A pair of cysteines separated by a single lysine, close to the C-terminal end, is the most distinctive feature of this site. The target is an archaeal iron-sulfur cluster assembly accessory protein, and conserved cysteines of this kind are known to hold iron or iron-sulfur clusters in its family. Structures and outcomes alike come from a structure prediction model's view of the interface; none was measured in a laboratory.

Target sequence: MGKKMNNIITLTPKAVEKAKSFSEKRGGYVKFGIRKGGCSGYMYDIGFAKEVSEGDALVRQDGAEVVVPSGAKEFLRGSTIDYQDSLMGAGFRIQNPNVTKSCKCGHSVK

Starting binder, an 81-residue minibinder: SSEDEELFYYYLQILKQLYEAFKKDPRVARKIRLRNNKEYIIAVYKNESDDYVLYIRYGNEELYFIASSLEEIARKLLAIR

Computed backbone of the complex, before any changes:
Amino acid sequence: MGKKMNNIITLTPKAVEKAKSFSEKRGGYVKFGIRKGGCSGYMYDIGFAKEVSEGDALVRQDGAEVVVPSGAKEFLRGSTIDYQDSLMGAGFRIQNPNVTKSCKCGHSVK
Amino acid sequence: SSEDEELFYYYLQILKQLYEAFKKDPRVARKIRLRNNKEYIIAVYKNESDDYVLYIRYGNEELYFIASSLEEIARKLLAIR
């Protein structure tokens, strides 16, 4: 029994490793938020927080500690955070069950 | 190589333009063809800790990359094969 049953997001092993690496290098916490942007009207705002602000969620998983800002908690609830390091490049990938992947400017890239 | 250096500065110029445009309008994103001849959608912005973030999408896949400089992002784009 523990708070991981109540974690609003889940990190993959690669995301855990990368979040720990960022925190060690920068101090503080990797932060997963939302901002206005892109053709769908939102983009993820990934950054760093020096401390956990009132109302924010602190997610602890496998030695990583990451922050979800209060305004992003419900939007991100149930998301899986992955970190890919592939021939397509390295970066965070957010798999959010609360949104569709469709975007009118994006679906014509093929 | 001379080709890699040329592409690096080409990407860096685009990234600088995108960063300035995004500051004015956060909906700004751009279609870019990389050296693998595939088209991506990219956007560039700064987060609260003064790092740059690259948004990059191909089809239904999207990634967020954090970098300390636009040059680091340009090198990342150059490395996509």

The cysteines, Cys103 and Cys105, lie in a loop beside the target's strands. Those strands offer greasy side chains (Met43, Ile46, Phe48, Phe92), a flat glycine-rich stretch from Gly89 to Gly91, and basic residues including Lys31, Arg35 and Arg93, with Arg26 on a neighbouring helix. In the starting model, the binder met this surface mainly through its own strands. Its Tyr45 lay against target Arg35 and Met43, Leu63 covered Gln84, Gly91 and Arg93, and Ile66 sat among Ile46, Phe48 and Phe92. This design was the first reference.

## Round 1: Leu63Met/Ile66Phe

Both changes were on binder strand 4. The pair scored below the reference, which was kept. Met63 gave up Gln84 but reached target Met88, Gly89 and Ala90 while holding Gly91 and Arg93. Phe66 left Phe48 and turned towards target Phe22, keeping Ile46 and Phe92. Phenylalanine is bulkier than isoleucine and may have fitted this pocket less well, though the two effects cannot be separated here.

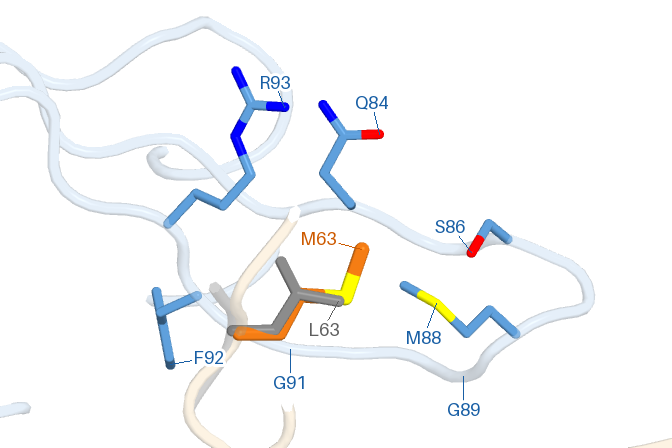
Binder Leu63Met, with the old side chain in gray, the new one in orange and target residues including Gln84, Met88, Gly91 and Arg93 in blue. The close-ups each come from a single predicted structure, whose polar contacts are dashed; a bond that most other predictions lack is treated as absent in the text.

## Round 2: Glu48Tyr

This change was in the loop after binder strand 2. The modelled interaction got stronger, and Tyr48 entered the reference. Glu48 had formed a salt bridge with target Lys31. Tyr48 gave up that charge pairing and instead lay across Lys31, Asp45 and Gly47. A likely reason is that a large aromatic ring covers more of this mixed surface, without placing a negative charge near Asp45.

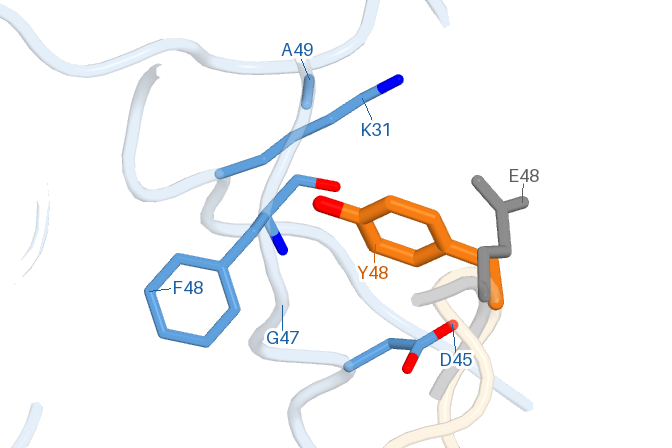
Binder Glu48Tyr beside target Lys31, Asp45, Gly47, Phe48 and Ala49.

## Round 3: Ser68Glu

This change was in the loop after binder strand 4. It scored level with the reference, so Ser68 stayed. The serine had no lasting contact with the target, whereas Glu68 formed a salt bridge with target Arg26. The opposite charges match, but the binder's Asp51 already paired with that arginine, which may be why a second acid added little.

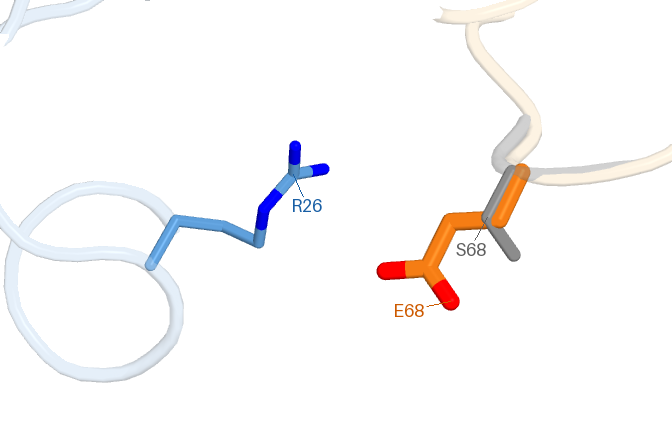
Binder Ser68Glu beside target Arg26.

## Round 4: Ser68Glu/Arg81Gln

The previous change returned, joined by one at the binder's last residue. Together they were expected to enhance affinity, and both were carried forward. Glu68 again paired with target Arg26. Arg81 had only grazed Leu87, whereas Gln81 lay against it and formed a backbone-to-backbone hydrogen bond with it. The gain came despite the loss of two hydrogen bonds elsewhere, from Tyr64 and Lys76. Since Ser68Glu alone had made no difference, the improvement probably depended on Arg81Gln, perhaps because glutamine is uncharged and sits more easily beside a leucine. Arg81Gln was not tried by itself.

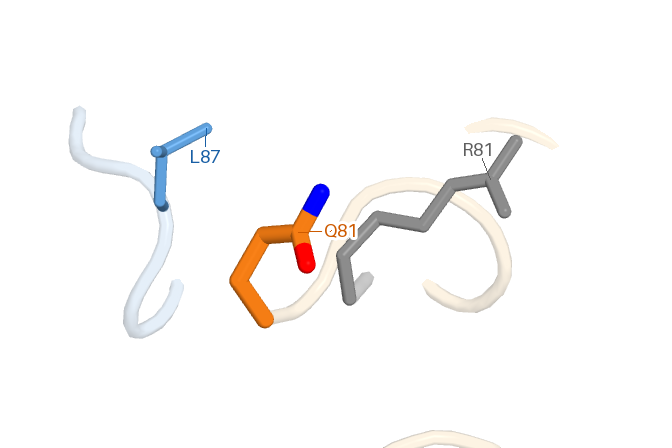
Binder Arg81Gln beside target Leu87.

## Round 5: Ala29Thr/Ile66Phe

One change was in a loop near the binder's first strand, the other on strand 4. The modelled interaction got much weaker, and the reference stood. Ala29 had shared a backbone-to-backbone hydrogen bond with target His107; Thr29 lost it and only brushed Gly38 and Val109. Phe66 touched target Phe22, Ile46, Phe48 and Phe92, more residues than isoleucine had, so a count of neighbours does not explain the drop. The lost hydrogen bond may have contributed, but the shares of the two changes remain unknown.

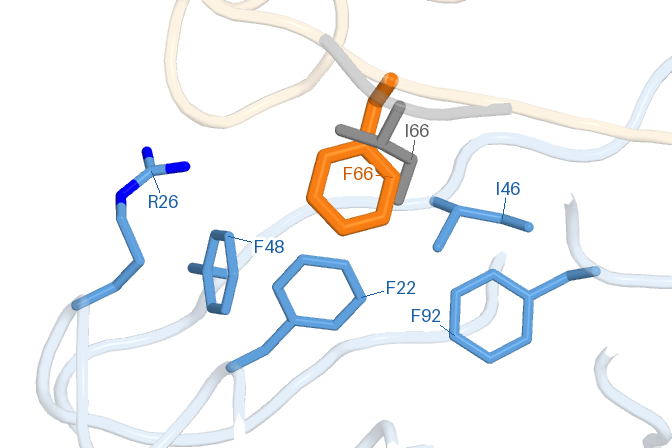
Binder Ile66Phe beside target Phe22, Arg26, Ile46, Phe48 and Phe92.

## Round 6: Ala43Lys/Ile66Met

These changes were on binder strands 2 and 4. The pair scored far below the reference and was dropped. Lys43 made only marginal contact with target Gly38 and Met43, much as alanine had with Met43. Met66 exchanged Ile46 and Phe92 for Phe22 and Gly47. Methionine's flexible chain may have held the greasy pocket less firmly than branched isoleucine, but the added lysine could also have done harm.

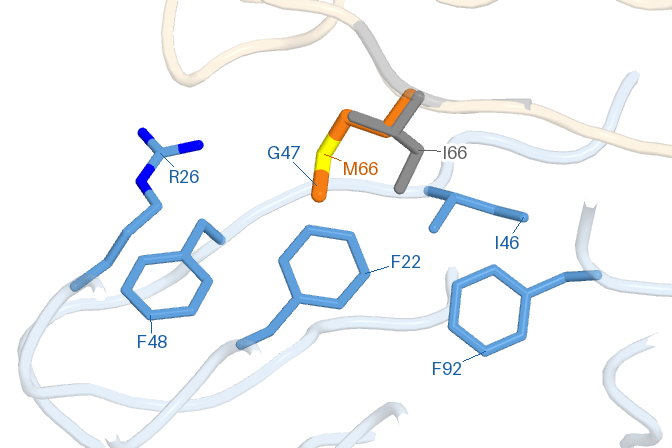
Binder Ile66Met beside target Phe22, Ile46, Gly47, Phe48 and Phe92.

## Round 7: Ile41Asp/Leu63Thr

Again the changes fell on binder strands 2 and 4. They were expected to reduce affinity, and the reference was unchanged. Position 41 was at the edge of contact near target Gly106 before and after. Leu63 had spread over Gln84, Gly89, Ala90, Gly91 and Arg93; Thr63 kept only Gly91. Threonine is smaller and more polar, which probably left this surface poorly covered, although Ile41Asp may also have played a part.

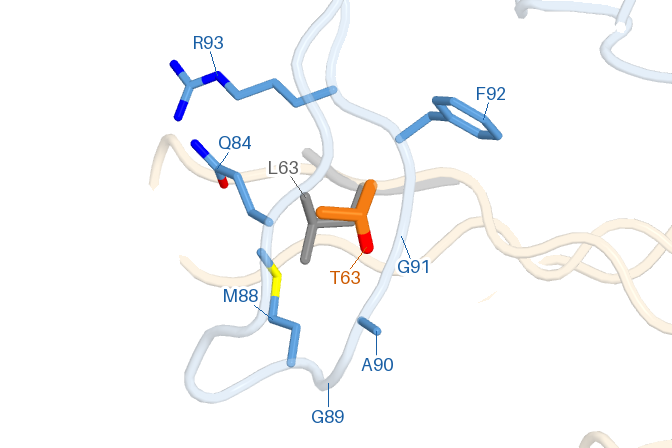
Binder Leu63Thr beside target Gln84, Gly89, Ala90, Gly91 and Arg93.

## Round 8: Tyr64Val/Lys76Ser

The first change was on binder strand 4, the second on helix 2. The modelled interaction became far weaker, and neither was kept. Tyr64 had lain against target Tyr44 and Ile46 and shared a backbone-to-backbone hydrogen bond with Phe92, while Lys76 had only skimmed Asp85 and Ala90. The model could not place either replacement with confidence, so their new contacts cannot be read. Losing the large aromatic ring at 64 is a plausible cause, but not an isolated one.

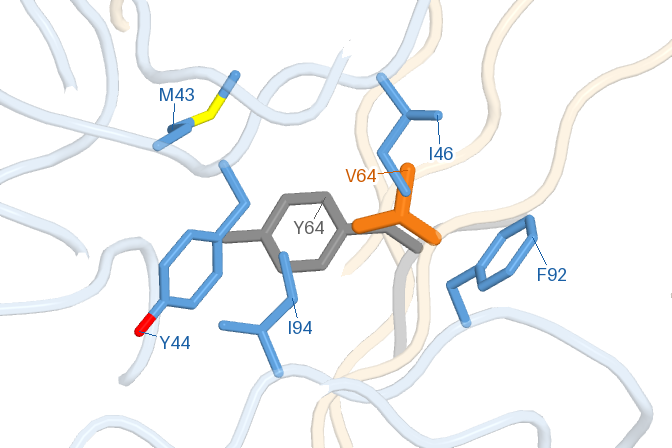
Binder Tyr64Val beside target Met43, Tyr44, Ile46, Phe92 and Ile94.

## Round 9: Phe22Tyr/Tyr48His

These changes were on binder helix 1 and in the loop at 48. The pair scored far below the reference, which kept Phe22 and Tyr48. Phe22 had rested on target Arg35 and Met43; Tyr22 made a hydrogen bond to Arg35 instead. His48 formed a hydrogen bond to Asp45 but lost the broad contact with Lys31 and Gly47. Both swaps exchanged surface coverage for a polar contact, which may explain the fall.

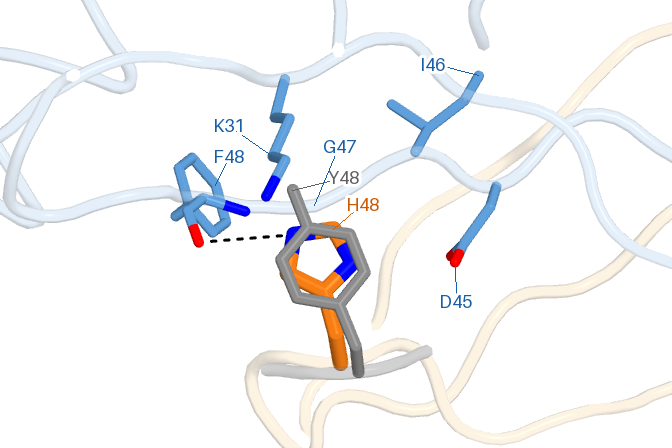
Binder Tyr48His beside target Lys31, Asp45, Ile46, Gly47 and Phe48.

## Round 10: Phe22Met/Glu61Leu

Here binder helix 1 and the start of strand 4 were altered. No real difference in predicted affinity resulted, and the reference remained. Met22 lost the phenylalanine's contacts with target Arg35 and Met43. Leu61 gave up a salt bridge with Arg93 but lay against Gln84 and Arg93. The losses may have been offset by the new greasy contact at 61, or may have mattered little.

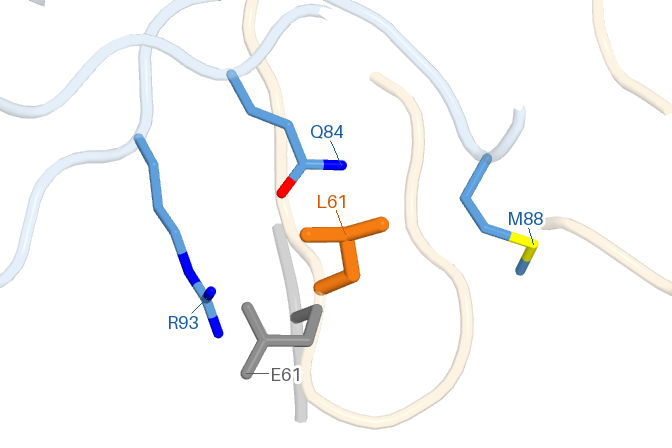
Binder Glu61Leu beside target Gln84, Met88 and Arg93.

## Round 11: Leu18Val/Glu62Trp

One change was on binder helix 1, the other on strand 4. Together they were expected to reduce affinity sharply, and the reference held. Val18, shorter than leucine, no longer reached target Val109. Trp62 settled against Arg93, where Glu62 had made only slight contact. Leu63 meanwhile lost Arg93, so the bulky tryptophan may have crowded its neighbour, though the pair leaves the cause open.

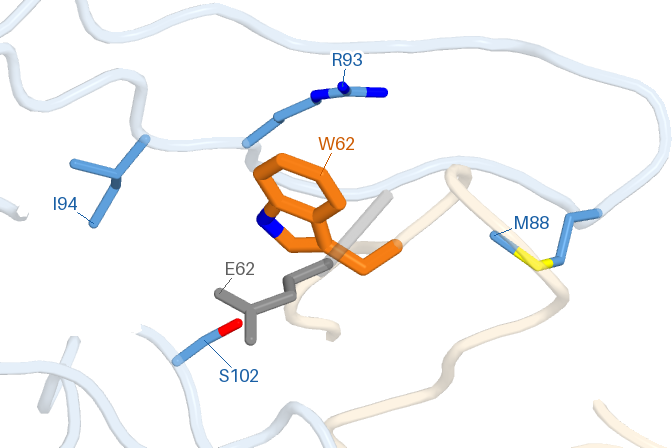
Binder Glu62Trp beside target Met88, Arg93, Ile94 and Ser102.

## Round 12: Ser49Pro/Leu63Phe

The loop at 49 and strand 4 of the binder were changed together. The result scored far below the reference, and both were discarded. Ser49 had rested on target Phe48 and made a side-chain hydrogen bond to its backbone; Pro49, which has no hydroxyl, kept neither contact. Phe63 lost Gly89 and Ala90 but held Gln84, Gly91 and Arg93. Either change could have contributed.

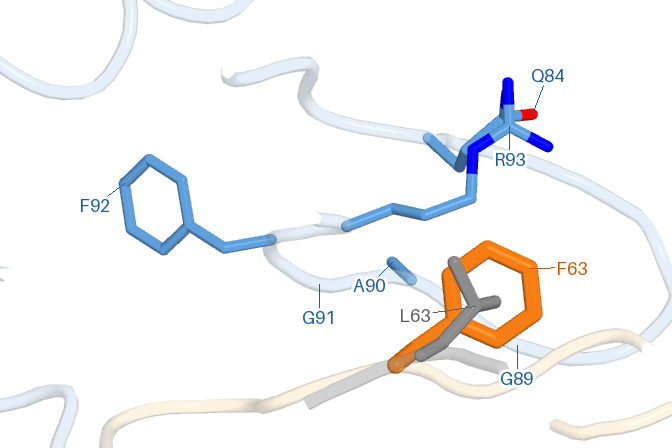
Binder Leu63Phe beside target Gln84, Gly89, Ala90, Gly91 and Arg93.

## Round 13: Tyr48Met/Phe65Tyr

The changes were in the binder's 48 loop and on strand 4. The modelled interaction got stronger, and both joined the reference. Met48 kept the tyrosine's contacts with target Lys31, Asp45 and Gly47, and its backbone gained a hydrogen bond to Asp45. Tyr65 stayed on Ala90 and added Gly91. Methionine is long enough to cover the same patch, which may be why the contact survived, but the gain belongs to the pair.

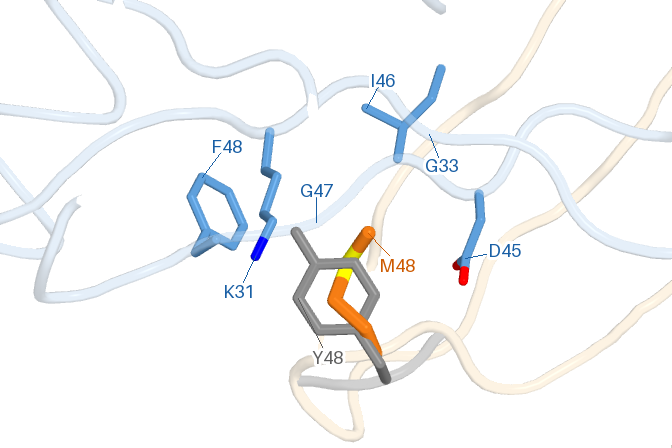
Binder Tyr48Met beside target Lys31, Gly33, Asp45, Gly47 and Phe48.

## Round 14: Tyr45Glu

This change was on binder strand 2. It scored below the reference, so Tyr45 was retained. The tyrosine had lain on target Arg35 and Met43, with a side-chain hydrogen bond to the backbone of Tyr44. Glu45 formed a salt bridge with Arg35 and a hydrogen bond to His107, but left Met43 uncovered. The charge suits arginine, yet probably did not repay the lost aromatic surface.

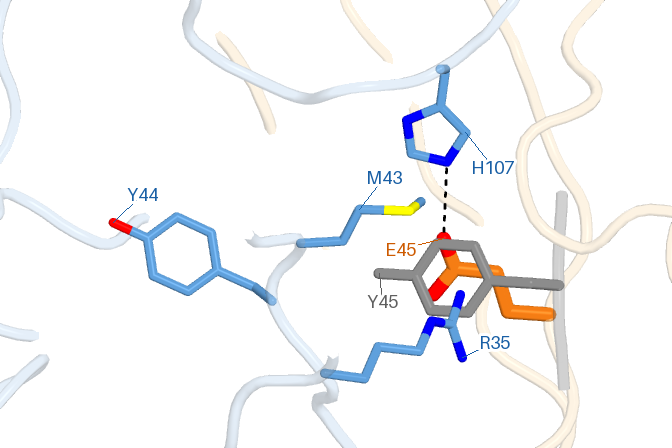
Binder Tyr45Glu beside target Arg35, Met43, Tyr44 and His107.

## Round 15: Leu63Phe

This strand 4 change now stood alone. It was expected to reduce affinity, and Leu63 remained. As before, Phe63 touched target Gln84, Gly91 and Arg93 but lost Gly89 and Ala90. The larger, rigid ring probably matched the glycine-rich surface less closely than leucine.

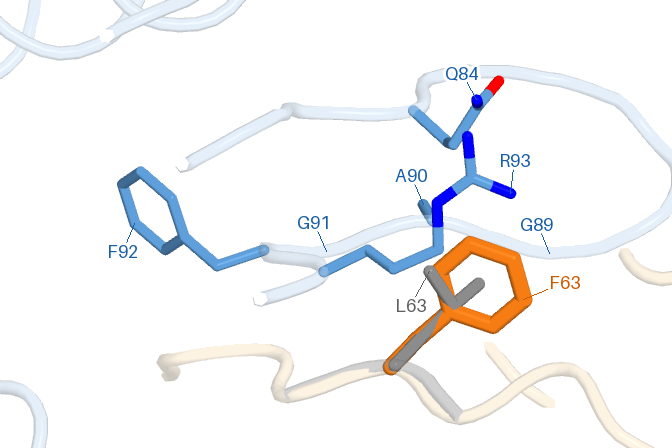
Binder Leu63Phe, tried alone, beside target Gln84, Gly89, Ala90, Gly91 and Arg93.

## Round 16: Lys31Asp

This change was on the binder's first strand. It scored about level with the reference and was not adopted. The binder's Lys31 had only skirted target Gly106 and His107, and Asp31 did little more beside Ser108. With so little contact on either side of the swap, even a reversed charge had small effect.

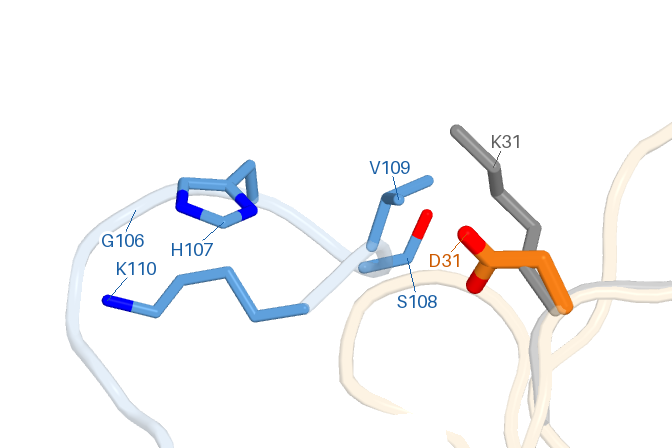
Binder Lys31Asp beside target Gly106, His107, Ser108, Val109 and Lys110.

## The final design

The best design overall was the reference set in round 13. It differed from the start by Glu48Met, Phe65Tyr, Ser68Glu and Arg81Gln, and scored far above it, with a confidently predicted interface.

Final binder: SSEDEELFYYYLQILKQLYEAFKKDPRVARKIRLRNNKEYIIAVYKNMSDDYVLYIRYGNEELYYIAESLEEIARKLLAIQ

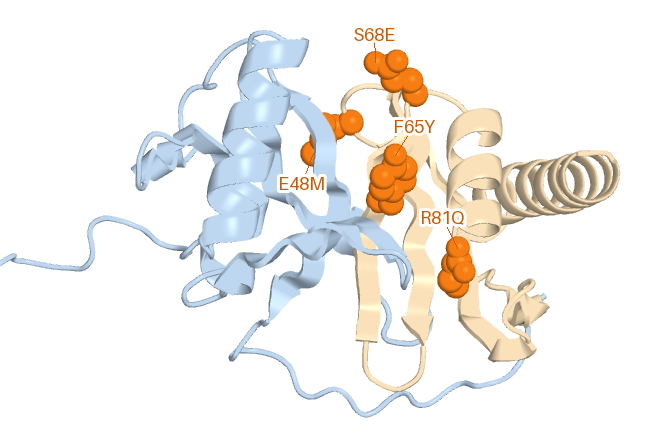
The whole final complex, with the target in pale blue, the binder in pale orange and the side chains that differ from the start as orange spheres.

## What this target favours

The predictions favoured a greasy, well-fitted centre on binder strand 4. Leucine at 63 outscored phenylalanine tried alone, and designs with methionine or threonine there also fell short, though alongside other changes. Isoleucine at 66 looked best among Ile46, Phe48 and Phe92; phenylalanine and methionine appeared only in weaker pairs. Tyrosine was favoured at 45, where it covered Arg35 and Met43, and probably at 64.

At 48, facing Lys31, Asp45 and Gly47, the predictions favoured a long or broad side chain: tyrosine beat glutamate, and methionine did well in a pair. Histidine, in another pair, did not. Serine at 49 seemed worth keeping for its contacts with Phe48.

Around the rim, an acid at 68 could pair with Arg26 but brought no gain alone; glutamine at 81 probably helped beside Leu87. Binder position 31 tolerated a reversed charge. The main thing to avoid was giving up close-fitting coverage of the central strands for a lone polar contact or a bulkier ring.